# A minibinder against a GIY-YIG domain-containing protein

The binder covered a helical patch and a long adjoining loop on its target, a GIY-YIG domain-containing protein from Alteromonadaceae. This surface offered polar and charged side chains, a run of nonpolar ones, and exposed backbone.

Target sequence: MNQKNSDKPWFIYLIKNKLNQLYCGITVDVQRRFFEHASNSPKCAKALKGKGPLLLVFCARIGNQSEALKLERWLKKQTRQYKNKLVAGMLVLPVEHELLGSQAIQENTNLKITPQ

Starting binder: MSKEELLKEIIKVFEEQLEVAKKLSPEEEKETREDLEMFKKIGSRVGSSDLAYTLNSNRKFLEKLKEKAAAQ

Backbone model:
């Protein structure tokens, strides 16, 4: 658990766009990555471009990049219903993980970005 | 609640959801059973605070399922 800052954990997340579609991604910095998507920056994913407003609806701390990549591939293959239940807090991921606390998700779903 | 108690309570809630899902459709029953079996495999890897959130979310969903079944 107490890997120091030199081993930054990776996170997996789901973003909902204005068309009610879910986008799955991974990152080491959720707030920066969400801002890149939400601001429609050049780093915004093609699937999200022009489809704001965006909502961060799920986020979990995974661990290393290899595990996060495997999990991202797995989650992208799940049905929309599975993802909906995951977002609702009803299901868990098939690997060791910690959800970002409800408060952090709530803040981001209210379109607030926590300053650094 | 201890983590062990949380795990048992979540399984119990899933089992109650399964009983209600049987009244709703074969598809809902199948999905609920798959969700329960997955949770049995991996739930112990989740932290206690996240398990408490999961328990609360599933209790709320169970009540919604019961309302749906009663409305049929």
């Amino acid at each position: 658990m107490n890997q120091k800052n030199s081993d930054k954990p990776w996170f997996i997340y789901l973003i909902k766009n204005k068309l009610n579609q879910l986008y799955c991604g991974i990152t080491v910095d959720v707030q920066r990555r969400f801002f890149e998507h939400a601001s429609n920056s050049p780093k915004c994913a093609k699937a999200l471009k022009g489809k704001g407003p965006l909502l961060l609806v799920f986020c979990a701390r995974i661990g290393n990049q290899s595990e996060a990549l495997k999990l991202e591939r797995w989650l992208k293959k799940q049905t929309r219903q599975y993802k909906n239940k995951l977002v609702a807090g009803m299901l868990v991921l098939p690997v060791e993980h910690e959800l970002l606390g409800s408060q952090a998700i709530q803040e981001n779903t209210n379109l607030k970005i926590t300053p650094q | 609640m201890s983590k062990e108690e949380l795990l048992k309570e979540i399984i119990k809630v899933f089992e109650e959801q399964l009983e209600v899902a049987k009244k709703l459709s074969p598809e809902e029953e199948k999905e609920t059973r798959e969700d329960l079996e997955m949770f049995k495999k991996i739930g112990s890897r989740v932290g206690s605070s996240d398990l408490a959130y999961t328990l609360n979310s599933n209790r709320k969903f169970l009540e919604k399922l019961k309302e749906k079944a009663a409305a049929q």

The 72-residue binder met the target mainly through its second and third helices. Below, residues numbered 74 or higher belong to the target, and all others to the binder. Structures and changes in binding were all computed, not measured. Each variant was built on the baseline, the best design up to that point, and compared with it.

## The face against the target loop

Thr54→Ser removed a methyl group from a helix 3 residue that grazed the target's Gly89, Met90 and Val92. The edit was expected to hurt. The binder could no longer be placed reliably, which such light contacts did not readily explain.

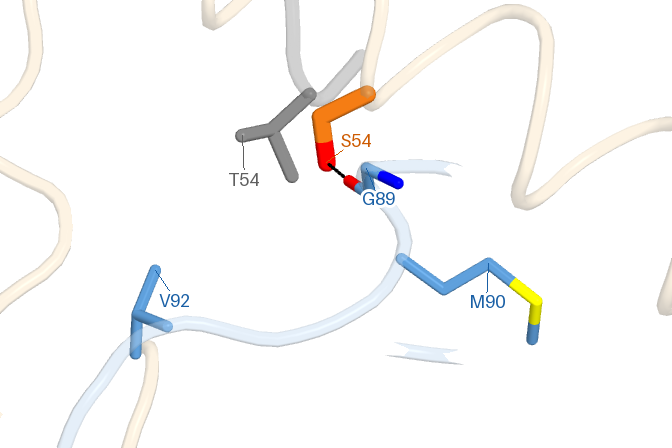
Thr54→Ser beside target Gly89, Met90 and Val92, with the old side chain gray, the new one orange and target residues blue. The close-ups each come from a single predicted structure, whose polar contacts are dashed; the description keeps to bonds found in a majority of the models.

Glu34→Lys + Arg45→Lys + Val46→Ala altered helix 2 and the following loop. Glu34 had no steady partner, Arg45 lay against target Glu96, and Val46 against Val92. By the model, this variant was far more likely to bind, and it became the baseline. Lys45 now met Pro94 and Val95, Ala46 kept Val92, and Lys34 brushed Thr79. Smaller side chains at 45 and 46 may have eased the fit, though no edit was isolated.

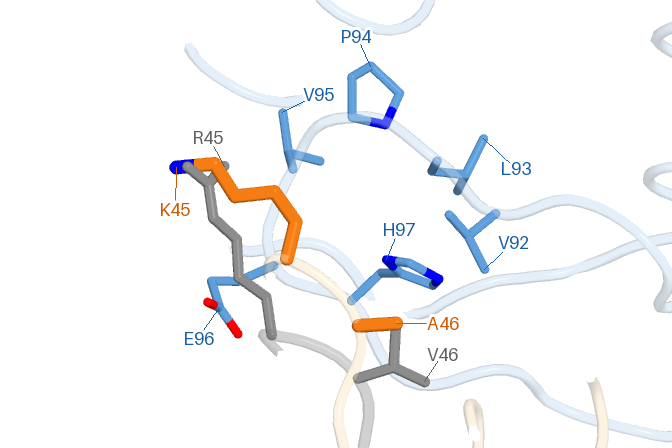
Arg45→Lys + Val46→Ala along the target loop from Val92 to His97.

Asn58→Val replaced a helix 3 amide that rested on target Met90 and hydrogen-bonded to its backbone. It was predicted to destabilize the complex greatly, and no dependable arrangement emerged. Valine's side chain cannot form that hydrogen bond, a likely cause.

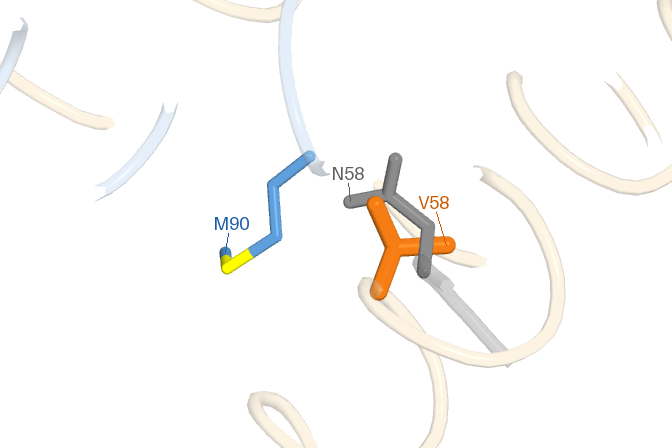
Asn58→Val beside target Met90.

Ala46→Phe + Asp50→Asn + Phe61→Glu changed residues in the binder's loop and helix 3 that touched Val92, Leu99 and Met90, respectively. A much weaker binder was expected, and its position was uncertain. Crowding near Val92 or a charge against nonpolar Met90 could have been responsible.

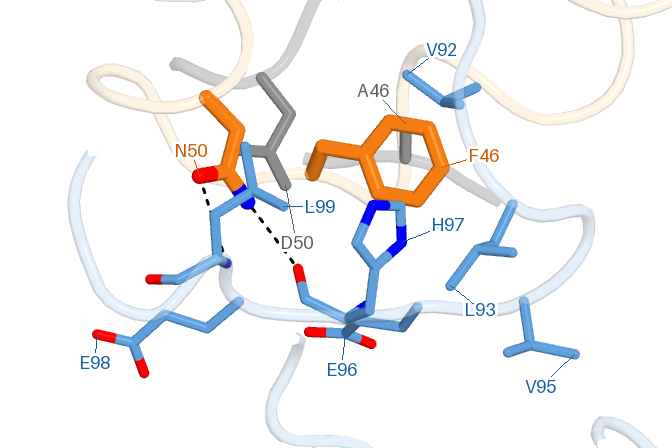
Ala46→Phe + Asp50→Asn near target Val92, His97 and Leu99.

## The helical patch and the far end of the loop

In Glu31→Leu + Asp35→Gln + Tyr53→Ile, the old Glu31 had touched target Gln81, Asp35 had formed a salt bridge with Lys85 and touched Leu91, and Tyr53 had covered Gly89 and Leu99. The model judged binding far less likely and found no convincing placement. Removing both helix 2 acids near Lys85 plausibly cost attraction, but the lost aromatic ring may also have mattered.

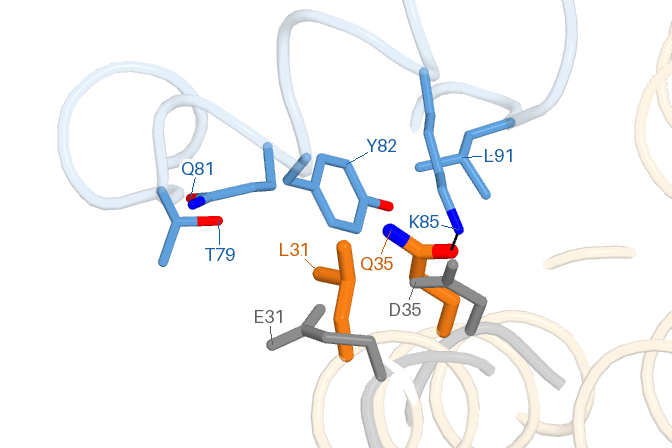
Glu31→Leu + Asp35→Gln facing target Gln81, Lys85 and Leu91.

Asp50→Met exchanged an acid lying against target Leu99 for a flexible, nonpolar chain. Predicted binding was about unchanged, and the baseline stood. Met50 reached both His97 and Leu99, and the charge at this position appeared dispensable.

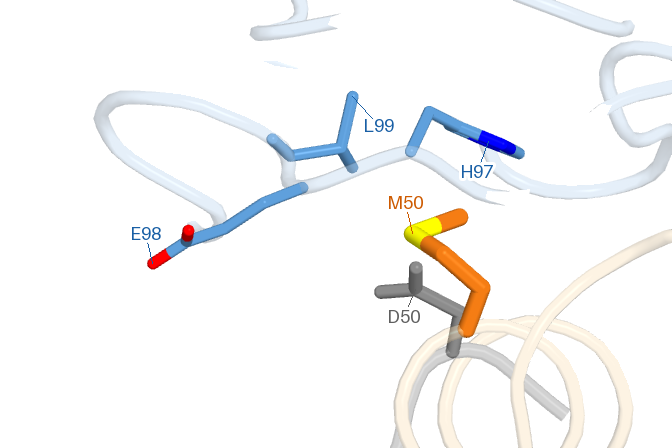
Asp50→Met beside target His97, Glu98 and Leu99.

Asp35→Glu + Ile42→Tyr + Ala46→Phe enlarged three side chains. Asp35 had paired with target Lys85, Ile42 had touched Val92 and Pro94, and Ala46 had touched Val92. The combination was expected to hurt badly. Yet Glu35 kept the salt bridge, Tyr42 hydrogen-bonded to the Pro94 backbone, and Phe46 spanned Val92, His97 and Leu99. The added bulk perhaps displaced other parts of the binder, since Lys45 left Pro94 and Val95, and Glu31 left Gln81.

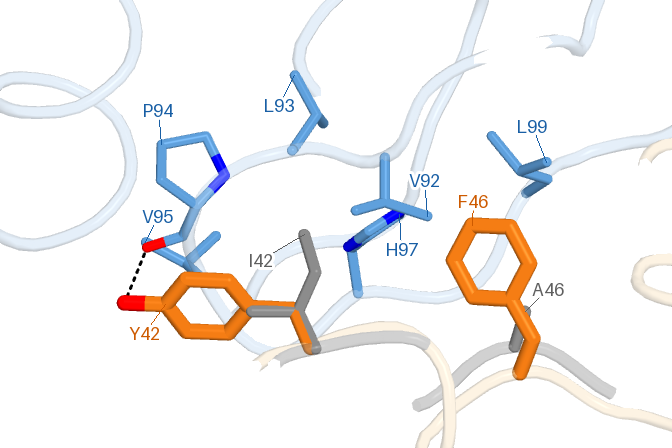
Ile42→Tyr + Ala46→Phe near target Val92, Pro94 and His97, with the old binder laid onto the new pose.

## Helix 3 and the connecting loop

Gln17→Met + Asp50→Ala + Ser57→Val combined a helix 1 position lacking steady target contact with helix 3 positions touching Leu99 and Gly89, respectively. The variant was predicted to stabilize the complex and became the baseline. Val57 covered Met90 as well as Gly89, Ala50 met His97, and Met17 still had no partner. Glu31 also regained a salt bridge to Lys85 seen in the starting design. Better nonpolar cover of Met90 was a plausible reason, although the edits' effects could not be separated.

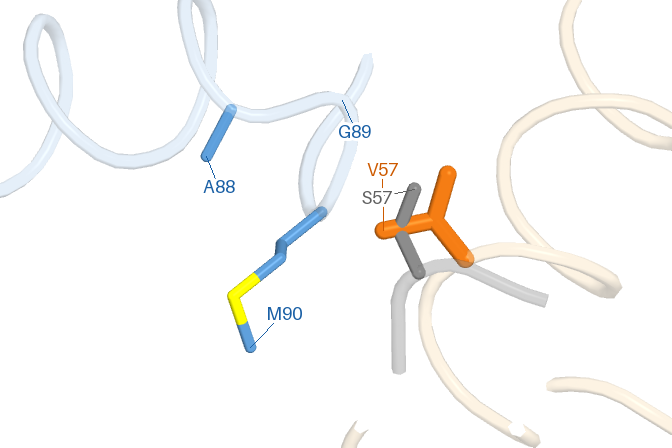
Ser57→Val beside target Ala88, Gly89 and Met90.

Thr54→Ser was tried on this baseline, where the threonine hydrogen-bonded to the target's Gly89 backbone and lay against Met90 and Val92. The model found it about as likely to bind, and the threonine stayed. Ser54 bonded to the Met90 backbone instead, perhaps offsetting the lost methyl group.

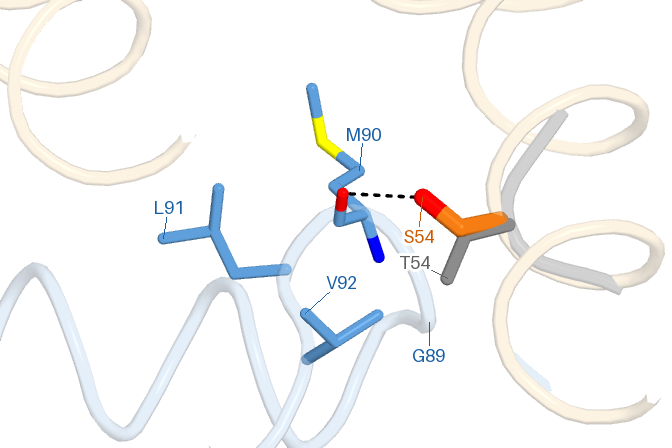
Thr54→Ser along the target segment from Gly89 to Val92.

Ala46→Leu enlarged only the binder loop residue resting on target Val92. This variant was expected to be a far weaker binder, with no well-defined placement. The site had accommodated valine and alanine, so leucine probably exceeded the available room.

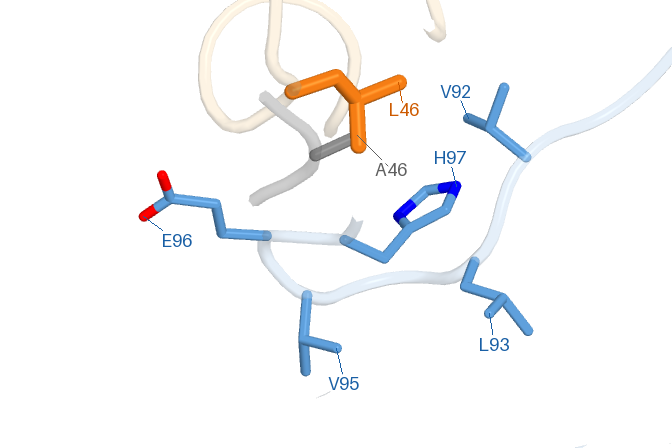
Ala46→Leu near target Val92, Leu93 and His97.

## Helices 1 and 2 and their neighbors

Phe14→Val + Glu31→Gln + Lys45→Met altered separate contacts. Phe14 had touched target Leu91, Glu31 had engaged Gln81 and Lys85, and Lys45 had lain on Pro94 with its backbone bonded to that of Glu96. The prediction hardly moved, and the edits were not kept. Val14 lost Leu91, which binder Phe39 picked up, and Gln31 only skimmed Gln81. Met45 preserved the lysine's interactions, which apparently needed no charge.

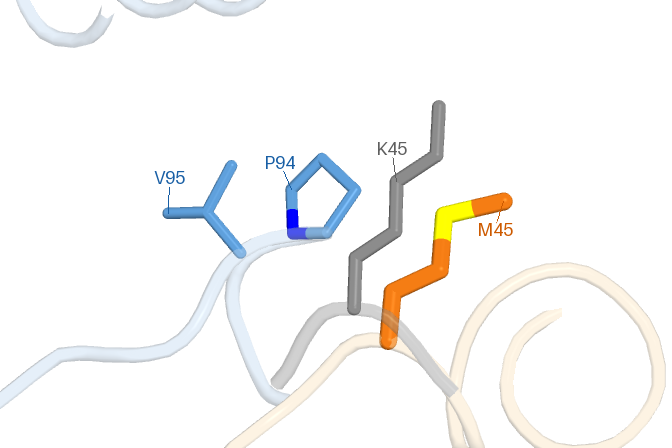
Lys45→Met beside target Pro94 and Val95.

Met38→Leu + Ala46→Phe + Gly47→Pro replaced a methionine against target Tyr82, the alanine against Val92, and a glycine at the fringe of Val95 and Glu96. Severe destabilization was predicted, and the binder's position became doubtful. Bulk at 46 was again suspect, while proline may have strained the binder's loop.

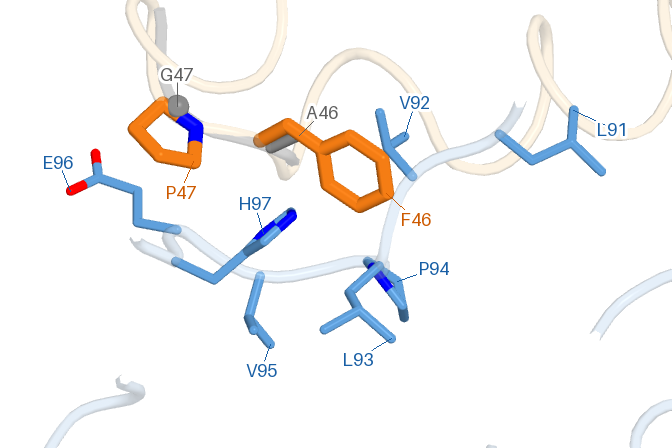
Ala46→Phe + Gly47→Pro near target Val92, Val95 and Glu96, with the variant laid onto the earlier design's pose.

Ile10→Thr put a smaller, more polar residue at a helix 1 position with no steady target contact. The edit was expected to help and was carried into the baseline. Thr10 had no partner on the target either, but Glu31 gained a hydrogen bond to Gln81 involving backbone, Asp35 also bonded to Gln81, and Met38 reached Leu91. A subtle shift of the helices was possible, as no direct contact explained the gain.

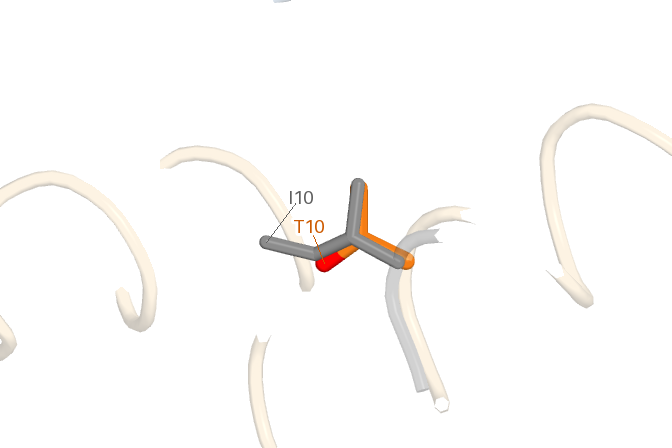
Ile10→Thr, with no target residue close enough to be drawn.

## The contacts around His97 and Met90

Ala50→His placed a ring where a methyl group had touched target His97. Binding became far less likely, by the model. His50 hydrogen-bonded to His97 and reached Val92 and Leu99, but across the interface Glu31 and Asp35 lost their hydrogen bonds to Gln81. Since flexible methionine had been tolerated earlier, the rigid ring may have tilted the binder.

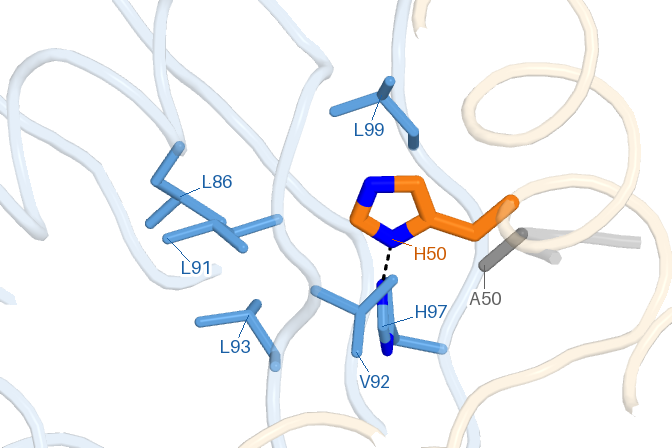
Ala50→His among target Val92, His97 and Leu99.

Glu31→Gln + Tyr53→Glu + Phe61→Gly removed an acid paired with target Lys85 and rings resting on Leu99 and Met90. A much weaker binder was predicted. Gln31 still touched Lys85 and bonded to Gln81, but neither Glu53 nor Gly61 held a steady contact. Glu31→Gln had appeared in a neutral variant, making the lost rings the likelier cause.

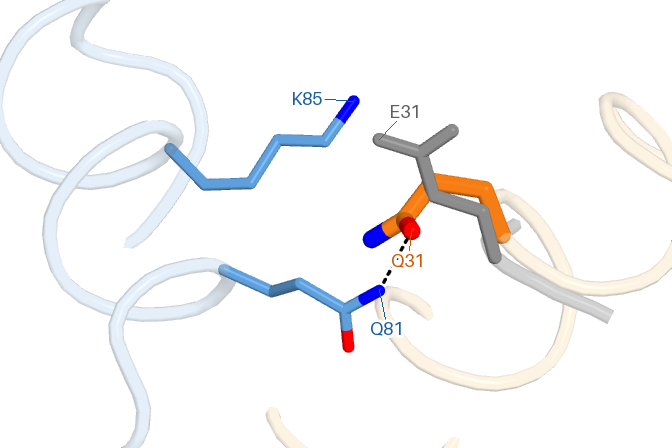
Glu31→Gln facing target Gln81 and Lys85.

Ala50→Glu introduced an acid in place of the alanine against target His97. It was predicted to destabilize the complex. Glu50 kept that contact, but the Gln81 hydrogen bonds vanished as they had with histidine, suggesting that position 50 influenced the seating of helix 2.

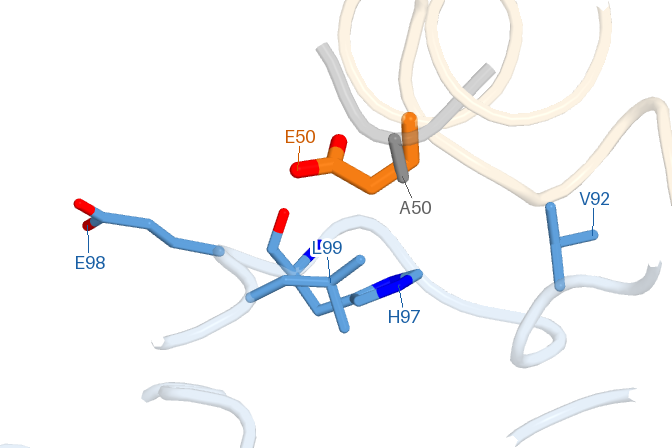
Ala50→Glu near target His97, Glu98 and Leu99.

Thr54→Ser recurred, with the threonine still bonded to the target's Gly89 backbone and touching Met90 and Val92. It was expected neither to help nor to hurt, and was not adopted. Serine again bonded to the Met90 backbone, so a hydroxyl seemed sufficient here, though it had not been in the starting design.

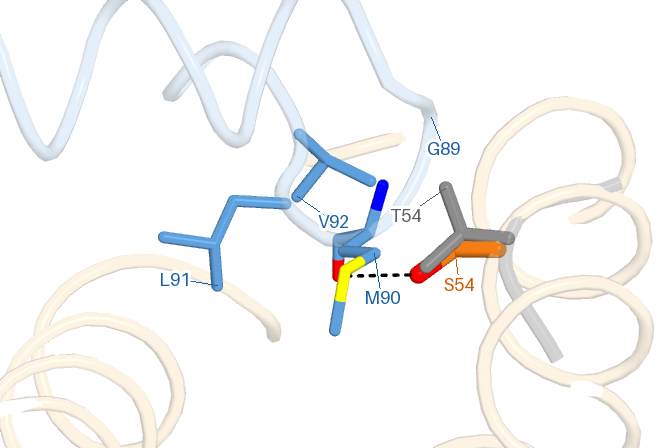
Thr54→Ser beside target Gly89, Met90, Leu91 and Val92.

## Helix 2, from the target's Gln81 to Pro94

Lys34→Glu + Asp35→Phe + Ile42→Val ran along helix 2. Lys34 had touched target Gln81, Asp35 had engaged Gln81, Lys85 and Leu91, and Ile42 had nestled among Trp74, Tyr82 and Pro94. The model rated the variant far less likely to bind and could not settle its placement. Phenylalanine cannot replace the aspartate's polar bonds, though the charge reversal or the shorter valine may have contributed.

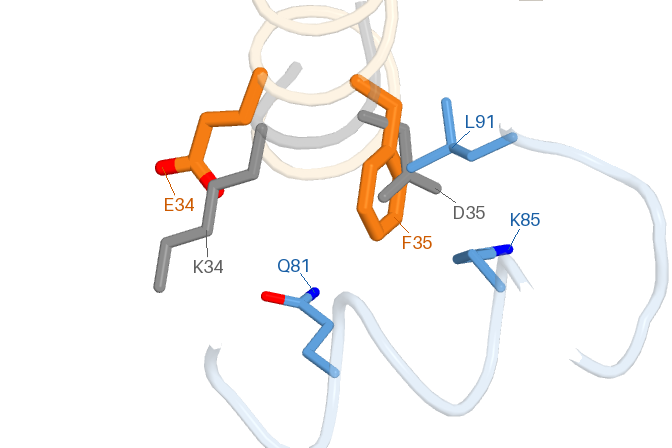
Lys34→Glu + Asp35→Phe facing target Gln81, Lys85 and Leu91.

Lys34→Arg + Lys45→His + Ala46→Phe changed the residues lying against target Gln81, Pro94 and Val92, respectively. The edits were expected to hurt greatly, and no trustworthy complex resulted. Crowding at 46 fitted the earlier leucine result, but the other edits could not be cleared.

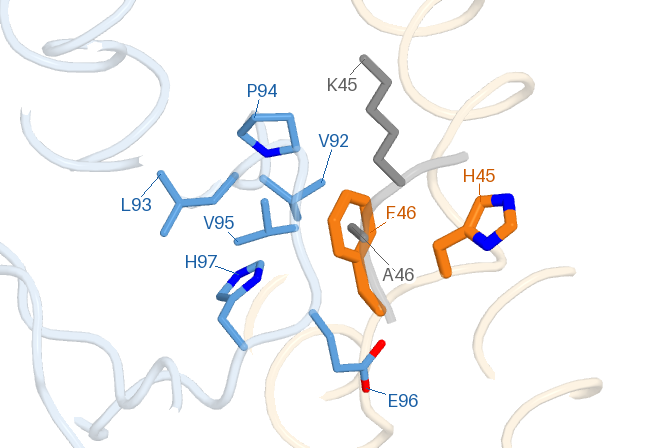
Lys45→His + Ala46→Phe along the target loop from Val92 to His97.

## The interface as a whole

The best design was the baseline established by Ile10→Thr. It carried Ile10→Thr + Gln17→Met + Glu34→Lys + Arg45→Lys + Val46→Ala + Asp50→Ala + Ser57→Val. Its interface was confidently modelled, and it was expected to be a far stronger binder than the starting design.

Final binder: MSKEELLKETIKVFEEMLEVAKKLSPEEEKETRKDLEMFKKIGSKAGSSALAYTLNVNRKFLEKLKEKAAAQ

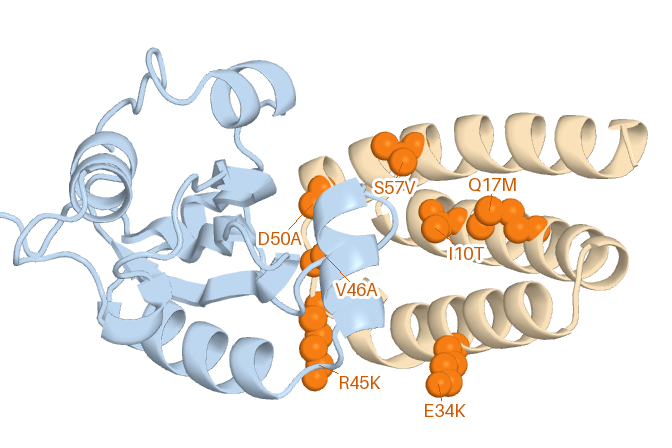
The final complex, with the target pale blue, the binder pale orange and side chains that differ from the start as orange spheres.

The predictions favored a binder that gave the target's loop both nonpolar cover and backbone hydrogen bonds. On helix 3, this meant an amide at 58 for the Met90 backbone, a hydroxyl at 54 (preferably threonine), and probably valine at 57 with aromatic rings at 53 and 61. On helix 2, it meant an acid at 35 facing Lys85 and Gln81, and nonpolar side chains at 38, 39 and 42 against Trp74, Tyr82, Leu91 and Pro94, although this reading rested on contacts and combined edits. The charges at 31 and 45 appeared less important.

The model also favored a small residue at 46, against Val92, and accepted alanine or methionine at 50. The changes to avoid were leucine or phenylalanine at 46, histidine or glutamate at 50, and valine in place of Asn58. Extra local contacts brought no predicted benefit when they came at the expense of the binder's hold on Gln81.